# A helical minibinder against SON, one side chain after another

We began with a 73-residue helical minibinder, modelled lying across the strands and a neighbouring helix of its target, a sequence from the SON protein.

The target sequence: MYAKCREYLIDRLRASGIQMEPITSLKKLQLYRNSHVGAVLFDEETLERDGSRRVFKDTDGNPKTRTCLFKRNVVFDVVIGEFNAEKLDAIYQRFLEILGKGLYINGDFVYVEPSEAEWAEDEDSILAAKIAVKIRVTFSGGVYADTPRQSLKDKELDIDHGQK

The starting binder: PSIQERLSDALLRALNGGDAAVAEFERAVDASPSDDPSVHNTLRIIFIVLKRKARASPAELERIRAAIRRVSR

The binder's first helix sat against the target stretch from Leu26 to Arg33. Its third helix supplied most of the interface, setting nonpolar side chains against the target's Leu29, Leu41 and Ala132, and basic ones against the target's Asp43, Glu44, Glu118 and Asp122.

The structures and outcomes here were all predicted rather than measured, and real binding may differ. Each variant was built on, and compared with, the best design so far, which I will call the template.

## Val49→Tyr

The binder with Val49→Tyr was predicted to bind far less avidly than the template. Val49, in the third helix, had rested against the target's Leu41 and Lys134, and with tyrosine the binder could no longer be placed reliably. I would infer that this spot on the strands suited a compact, nonpolar side chain. We kept valine.

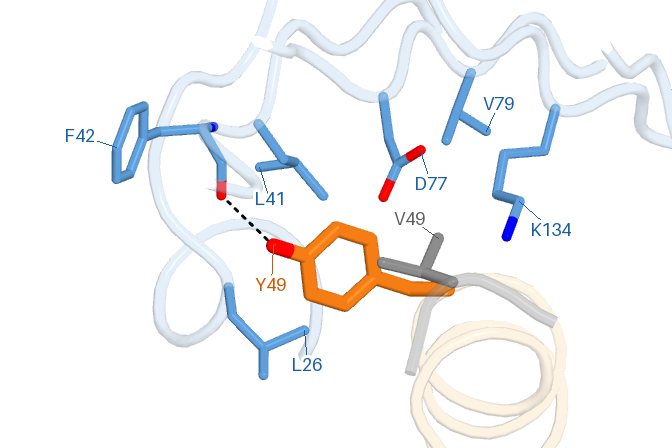
Val49→Tyr, with the old side chain in gray, the new one in orange, and target residues including Leu41, Val79 and Lys134 in blue. Throughout, dashed lines are the polar contacts of just the one model drawn; the text counts only contacts that most of the models share.

## Asp36→Pro

Predicted affinity after Asp36→Pro was essentially unchanged. Asp36, in a binder loop, had formed a salt bridge with the target's Arg33. Proline only grazed that arginine, while the binder's His40 came to rest on the target's Asp122. The salt bridge apparently contributed little, and the template stayed as it was.

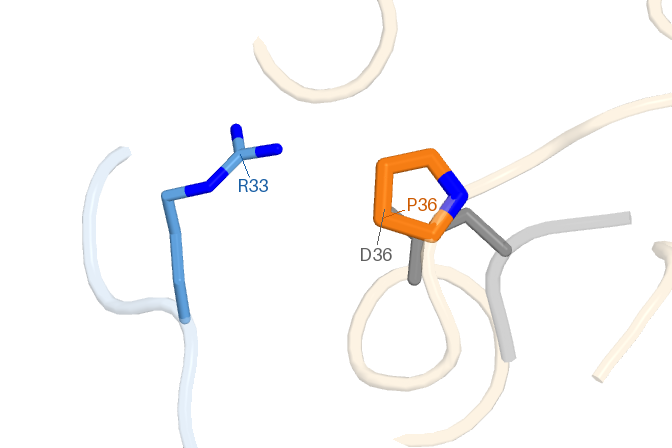
Asp36→Pro beside the target's Arg33.

## Val49→Asp

For Val49→Asp, the computed verdict was greatly weakened binding. Valine's contacts with the target's Leu41 and Lys134 gave way to a complex with no dependable arrangement. Aspartate is close to valine in size, so bulk could hardly be the whole story here. Burying a charge against a leucine was probably costly, and valine stayed.

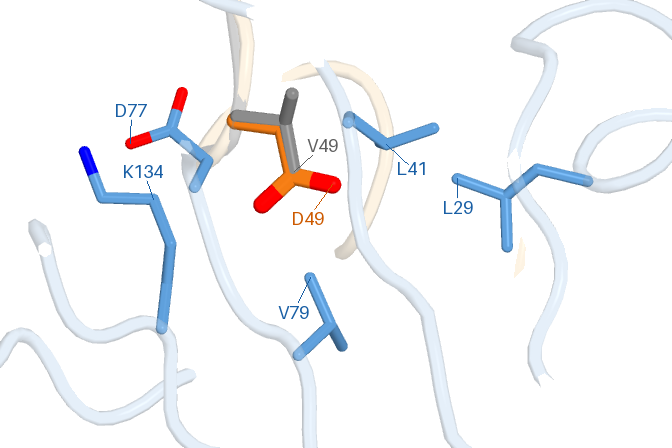
Val49→Asp, laid onto the earlier design's pose, among target residues including Leu41, Asp77 and Lys134.

## Lys51→Glu

Lys51→Glu seemed, in the prediction, to hurt binding. This third-helix lysine had paired with the target's Glu118, and the replacement put two negative charges side by side. Other contacts shifted too, including the loss of packing between the binder's Arg52 and the target's Arg136, but losing the attraction to Glu118 was the simplest explanation. We kept lysine.

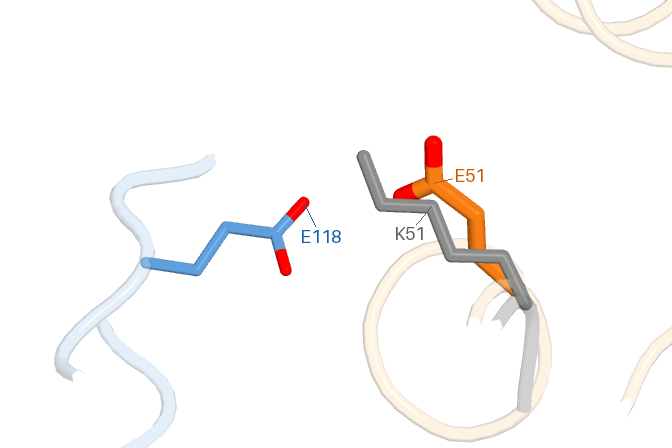
Lys51→Glu beside the target's Glu118.

## Gln4→Tyr

Gln4→Tyr made the modelled binding far worse. From the first helix, Gln4 had hydrogen-bonded to the target's Arg33 and to the backbone of its Gln30 and Tyr32. With tyrosine, no trustworthy placement emerged. A glutamine amide can both donate and accept hydrogen bonds, in a geometry that a rigid phenol presumably could not reproduce. The variant was set aside.

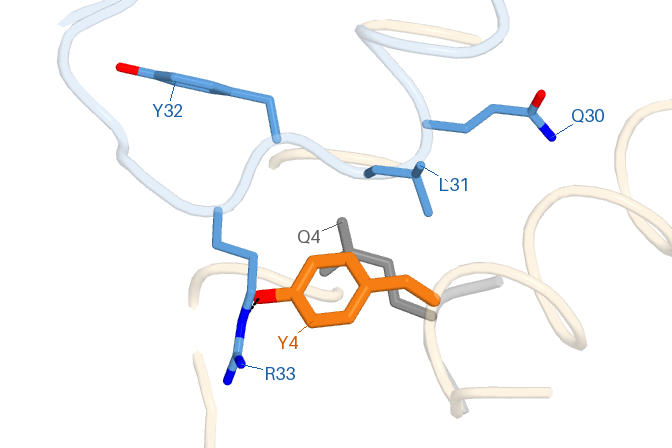
Gln4→Tyr with the target's Gln30, Leu31, Tyr32 and Arg33.

## Gln4→Leu, Leu12→Gln and Arg52→Trp

The variant combining Gln4→Leu, Leu12→Gln and Arg52→Trp was expected to bind much more weakly than the template. It removed the hydrogen-bonding amide of Gln4, put a polar group where Leu12 had met the target's Leu26, and took away the charge that had paired Arg52 with the target's Asp43 and Glu44. The binder's position became uncertain, and any of the three could have been responsible. None was kept.

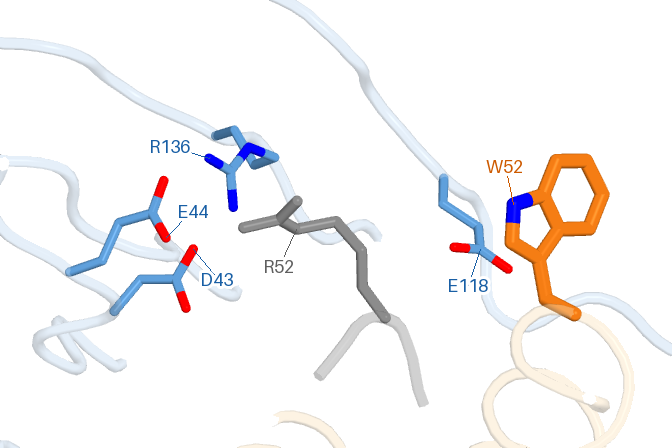
Arg52→Trp, laid onto the earlier design's pose, with the target's Asp43, Glu44, Glu118 and Arg136.

## Leu50→Phe

The binder with Leu50→Phe was predicted to bind about as avidly as the template. Leucine at this third-helix position had leaned on the target's Leu26, and phenylalanine did the same. There seemed to be room for a larger hydrophobic group but no reward for it, so leucine remained.

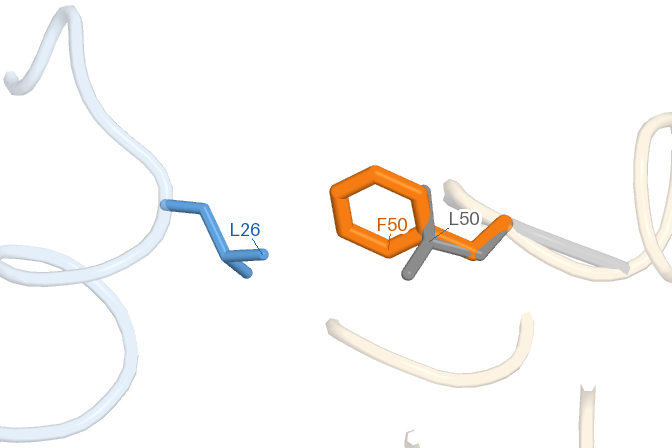
Leu50→Phe beside the target's Leu26.

## Asp36→Gln

Computed affinity after Asp36→Gln stayed about the same. The binder loop lost its salt bridge to the target's Arg33, and glutamine found no lasting partner. Ion pairs open to water often contribute little, because the separated charges are already well solvated, and that may have applied here. The template was unchanged.

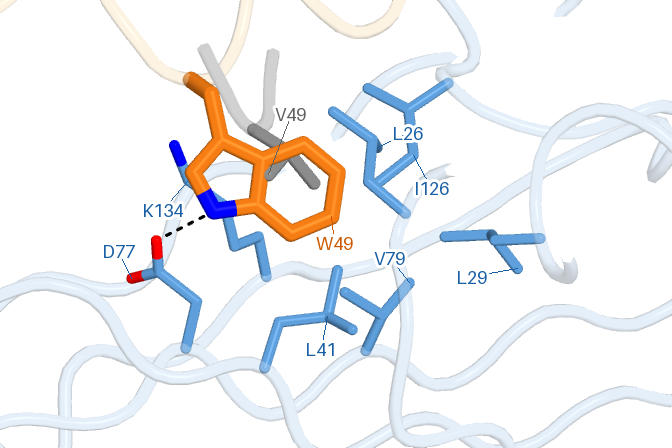
Asp36→Gln with the target's Arg33.

## Val49→Trp

For Val49→Trp, the prediction was binding far weaker than the template's. Where valine had fitted against the target's Leu41 and Lys134, tryptophan left the binder without a credible docking. Tryptophan is largely hydrophobic, so that property alone appeared insufficient, and the indole was probably too big. Again we kept valine.

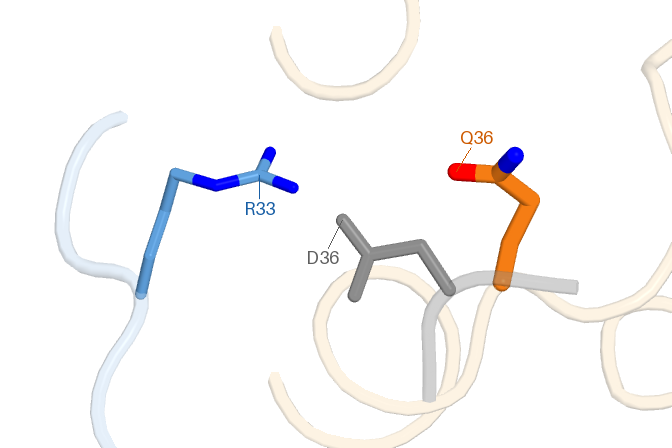
Val49→Trp among target residues including Leu29, Leu41, Val79 and Lys134.

## Ser8→Ala, Ile45→Ala and Leu50→Phe

Together, Ser8→Ala, Ile45→Ala and Leu50→Phe seemed to hurt predicted binding severely. The binder's Ser8 had hydrogen-bonded to the target's Gln30, while Ile45 had lain against the target's Leu29 and Ala132. The variant had no reliable position and was dropped. Since Leu50→Phe had been neutral alone, suspicion fell on the missing hydroxyl, the missing hydrophobic bulk, or both.

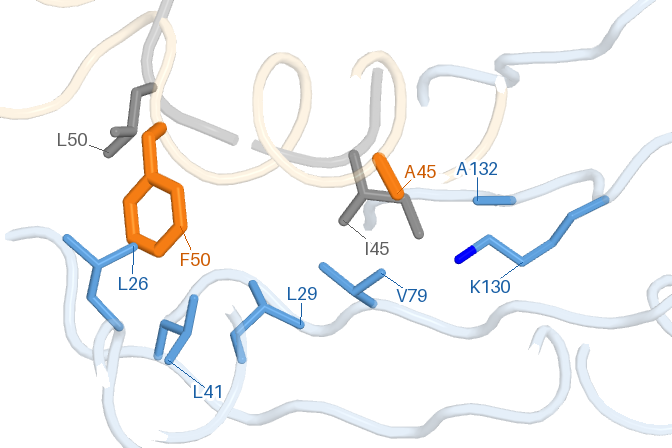
Ile45→Ala and Leu50→Phe with target residues including Leu26, Leu29 and Ala132.

## Ile3→Val, His40→Tyr and Ile48→Phe

Ile3→Val, His40→Tyr and Ile48→Phe made the modelled binding much worse. In the template, Ile3 had made no persistent contact, His40 had only brushed the target's Asp122, and Ile48 had nestled among the target's Glu118, Ala120 and Lys134. The new complex was too uncertain to read. A rigid ring at the closely packed position 48 was a plausible cause, although this variant did not isolate it. The template stood.

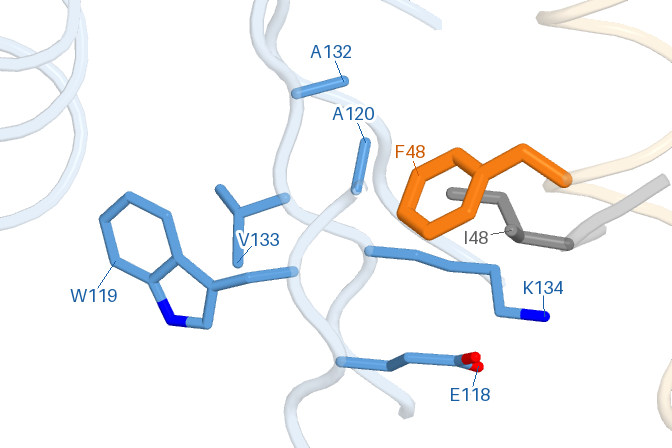
Ile48→Phe with target residues including Glu118, Ala120 and Lys134.

## Asp36→Ser

The Asp36→Ser variant was expected to bind about as tightly as the template. Serine gave up the salt bridge to the target's Arg33 and made no stable contact of its own. The binder's Asn41 and Val49 also drew away from the target's Lys130 and Lys134, respectively. With proline, glutamine and serine all tolerated, this loop position looked permissive, and aspartate simply stayed.

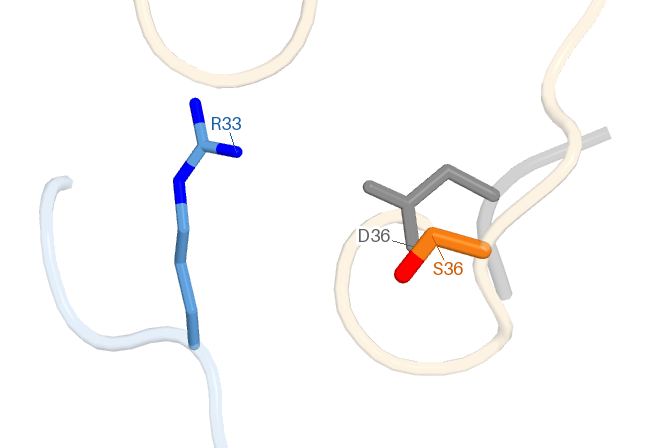
Asp36→Ser with the target's Arg33.

## Gln4→Gly, Ile45→Val and Ile46→Val

The binder with Gln4→Gly, Ile45→Val and Ile46→Val was predicted to bind far less avidly than the template. Glycine removed the amide that had reached the target's backbone, and it also tends to destabilize helices. The valines shortened the side chains that had met the target's Leu29 and Ala132, from position 45, and its Gln30, from position 46. No convincing complex emerged, the effects could not be separated, and we kept none of them.

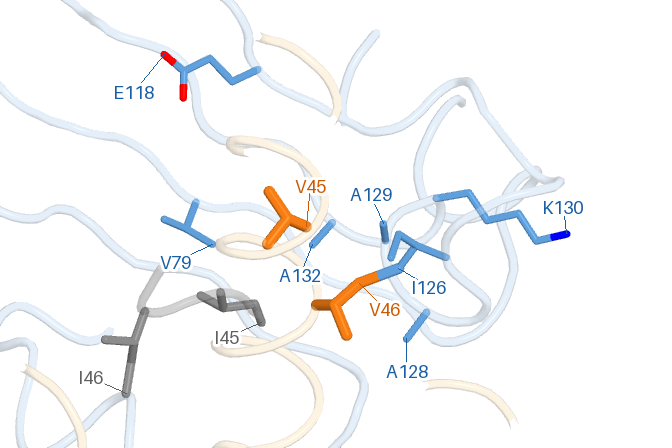
Ile45→Val and Ile46→Val with target residues including Val79, Lys130 and Ala132.

## Ser38→Thr, His40→Leu and Ile48→Met

Predicted affinity after Ser38→Thr, His40→Leu and Ile48→Met improved. All three lay in the third helix. Ser38 had merely rested on the target's Arg33, whereas threonine also hydrogen-bonded to it and touched the neighbouring Asn34. Leu40 lost histidine's faint contact with the target's Asp122, and Met48 retained isoleucine's target partners, Glu118, Ala120 and Lys134.

Contacts shifted along the helix as well. The binder's Asn41 exchanged packing on the target's Lys130 for a hydrogen bond to its Ser35, and the binder's Arg44 and Ile45 reached the target's Ile131 and Val79, respectively. Meanwhile, the binder's Thr42 and Val49 let go of the target's Gln30 and Lys134. The helix may have seated better overall, but no single replacement could claim the credit. This variant became the template.

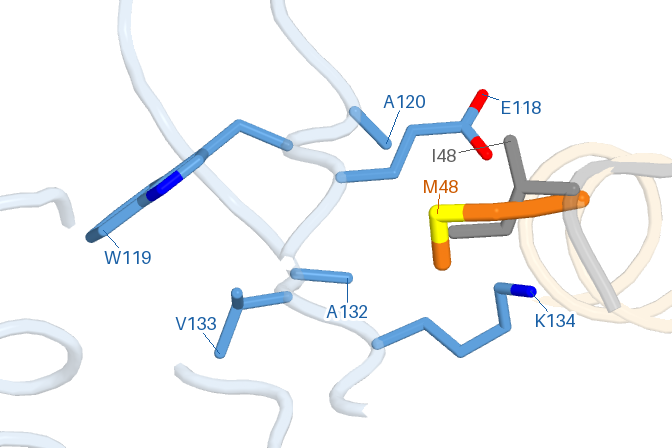
Ile48→Met with target residues including Glu118, Ala120 and Lys134.

## Lys51→Met

For Lys51→Met, the computed verdict was weakened binding relative to the new template. Methionine has roughly lysine's shape without its charge, and the salt bridge to the target's Glu118 vanished with nothing in its place. The binder's Arg69 also lost its pairing with the target's Glu123. Because both a neutral and an acidic replacement had now hurt, the positive charge itself seemed to matter. Lysine stayed.

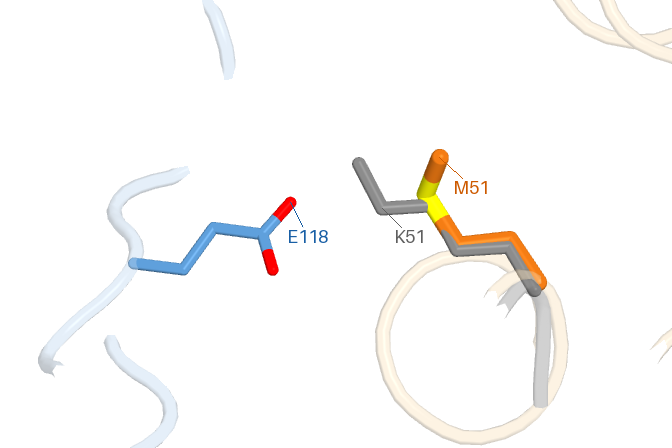
Lys51→Met with the target's Glu118.

## Arg44→Leu

Arg44→Leu seemed, in the prediction, to help binding. In the starting design, this third-helix arginine had made backbone hydrogen bonds and a salt bridge to the target's Asp122, but in the current template it only lay against the target's Asp122 and Ile131. Leucine scarcely reached the target's Ala120, so the contacts did not explain the gain. Perhaps it helped to remove a flexible, charged group that no longer had a firm partner. Leu44 was carried forward.

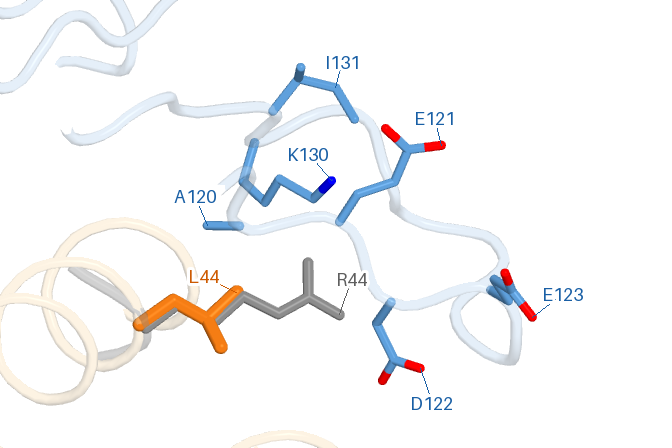
Arg44→Leu with target residues including Ala120, Asp122 and Ile131.

## Arg69→Tyr

Arg69→Tyr made no appreciable difference to modelled binding. In this template, the fourth-helix arginine had only skimmed the target's Asp124. Tyrosine hydrogen-bonded to the backbone of the target's Glu121 and lay against both that residue and Glu123. Extra contacts, then, did not guarantee a better design, and we kept arginine.

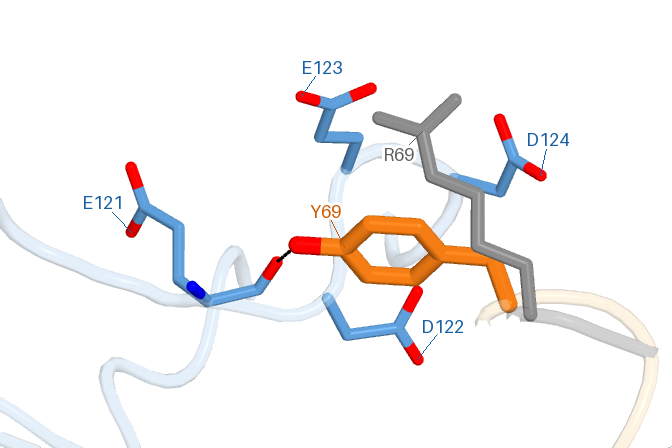
Arg69→Tyr with the target's Glu121, Asp122, Glu123 and Asp124.

## Asn41→Gln

The Asn41→Gln variant was expected to bind more tightly than the template. Asparagine, in the third helix, had hydrogen-bonded only to the target's Ser35. Glutamine bonded to the target's backbone at Ser35, Glu82 and Ile131, and also packed against Ser35 and Ile131. Its extra methylene probably gave the amide the reach to bridge these separate segments.

Nearby, the binder's Leu40 and Leu44 settled onto the target's Asp122 and Ala120, respectively, although the binder's Ile46 lost touch with the target's Leu29 and Gln30. We kept Gln41.

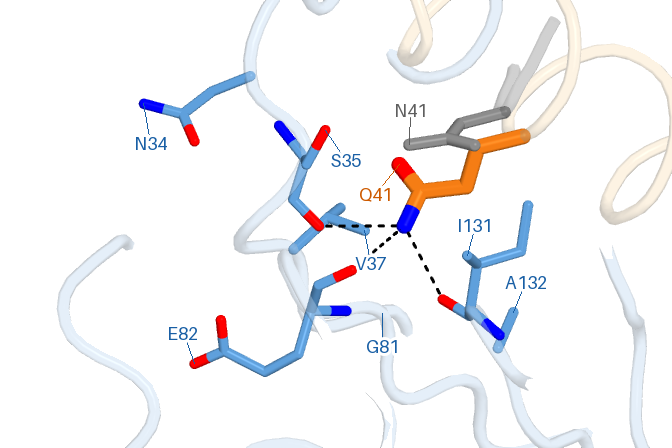
Asn41→Gln with target residues including Ser35, Glu82 and Ile131.

## What this target wants from a binder

That last variant was the best overall. It carried Ser38→Thr, His40→Leu, Asn41→Gln, Arg44→Leu and Ile48→Met, and it was predicted to bind far better than the starting design, through a confidently modelled interface.

The final binder: PSIQERLSDALLRALNGGDAAVAEFERAVDASPSDDPTVLQTLLIIFMVLKRKARASPAELERIRAAIRRVSR

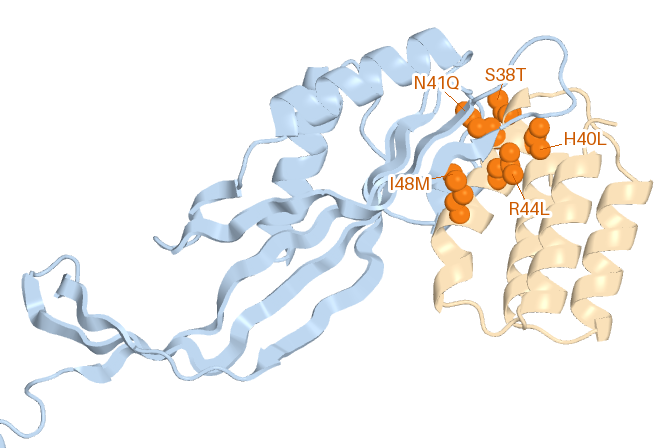
The whole final complex, with the target in pale blue, the binder in pale orange, and the side chains that differ from the start as orange spheres.

So what should we take away? The predictions favored a closely fitted nonpolar core on the binder's third helix, with Val49 on the target's Leu41, Ile45 on its Leu29, Val79 and Ala132, and Met48 over its Ala120. Position 49 appeared to need a small hydrophobic side chain, and did poorly with large rings or a negative charge. Shrinking position 45 or placing a ring at 48 also looked risky, though both were tested only in combinations.

Around that core, the predictions favored glutamines at binder positions 4 and 41, whose amides reached the target's backbone, and leucine over arginine at 44. They also favored a positive charge at 51, facing the target's Glu118, over an acidic or neutral group. The binder's Arg52 and Lys53 still paired with the acidic patch around the target's Asp43, although neither was tested alone.

Binder positions 36, 50 and 69 tolerated the replacements tried, with no predicted gain. On this evidence, the favored binder keeps its core snug, its amides within reach of the target's backbone, and its basic side chains opposite the acidic residues on the target's strands.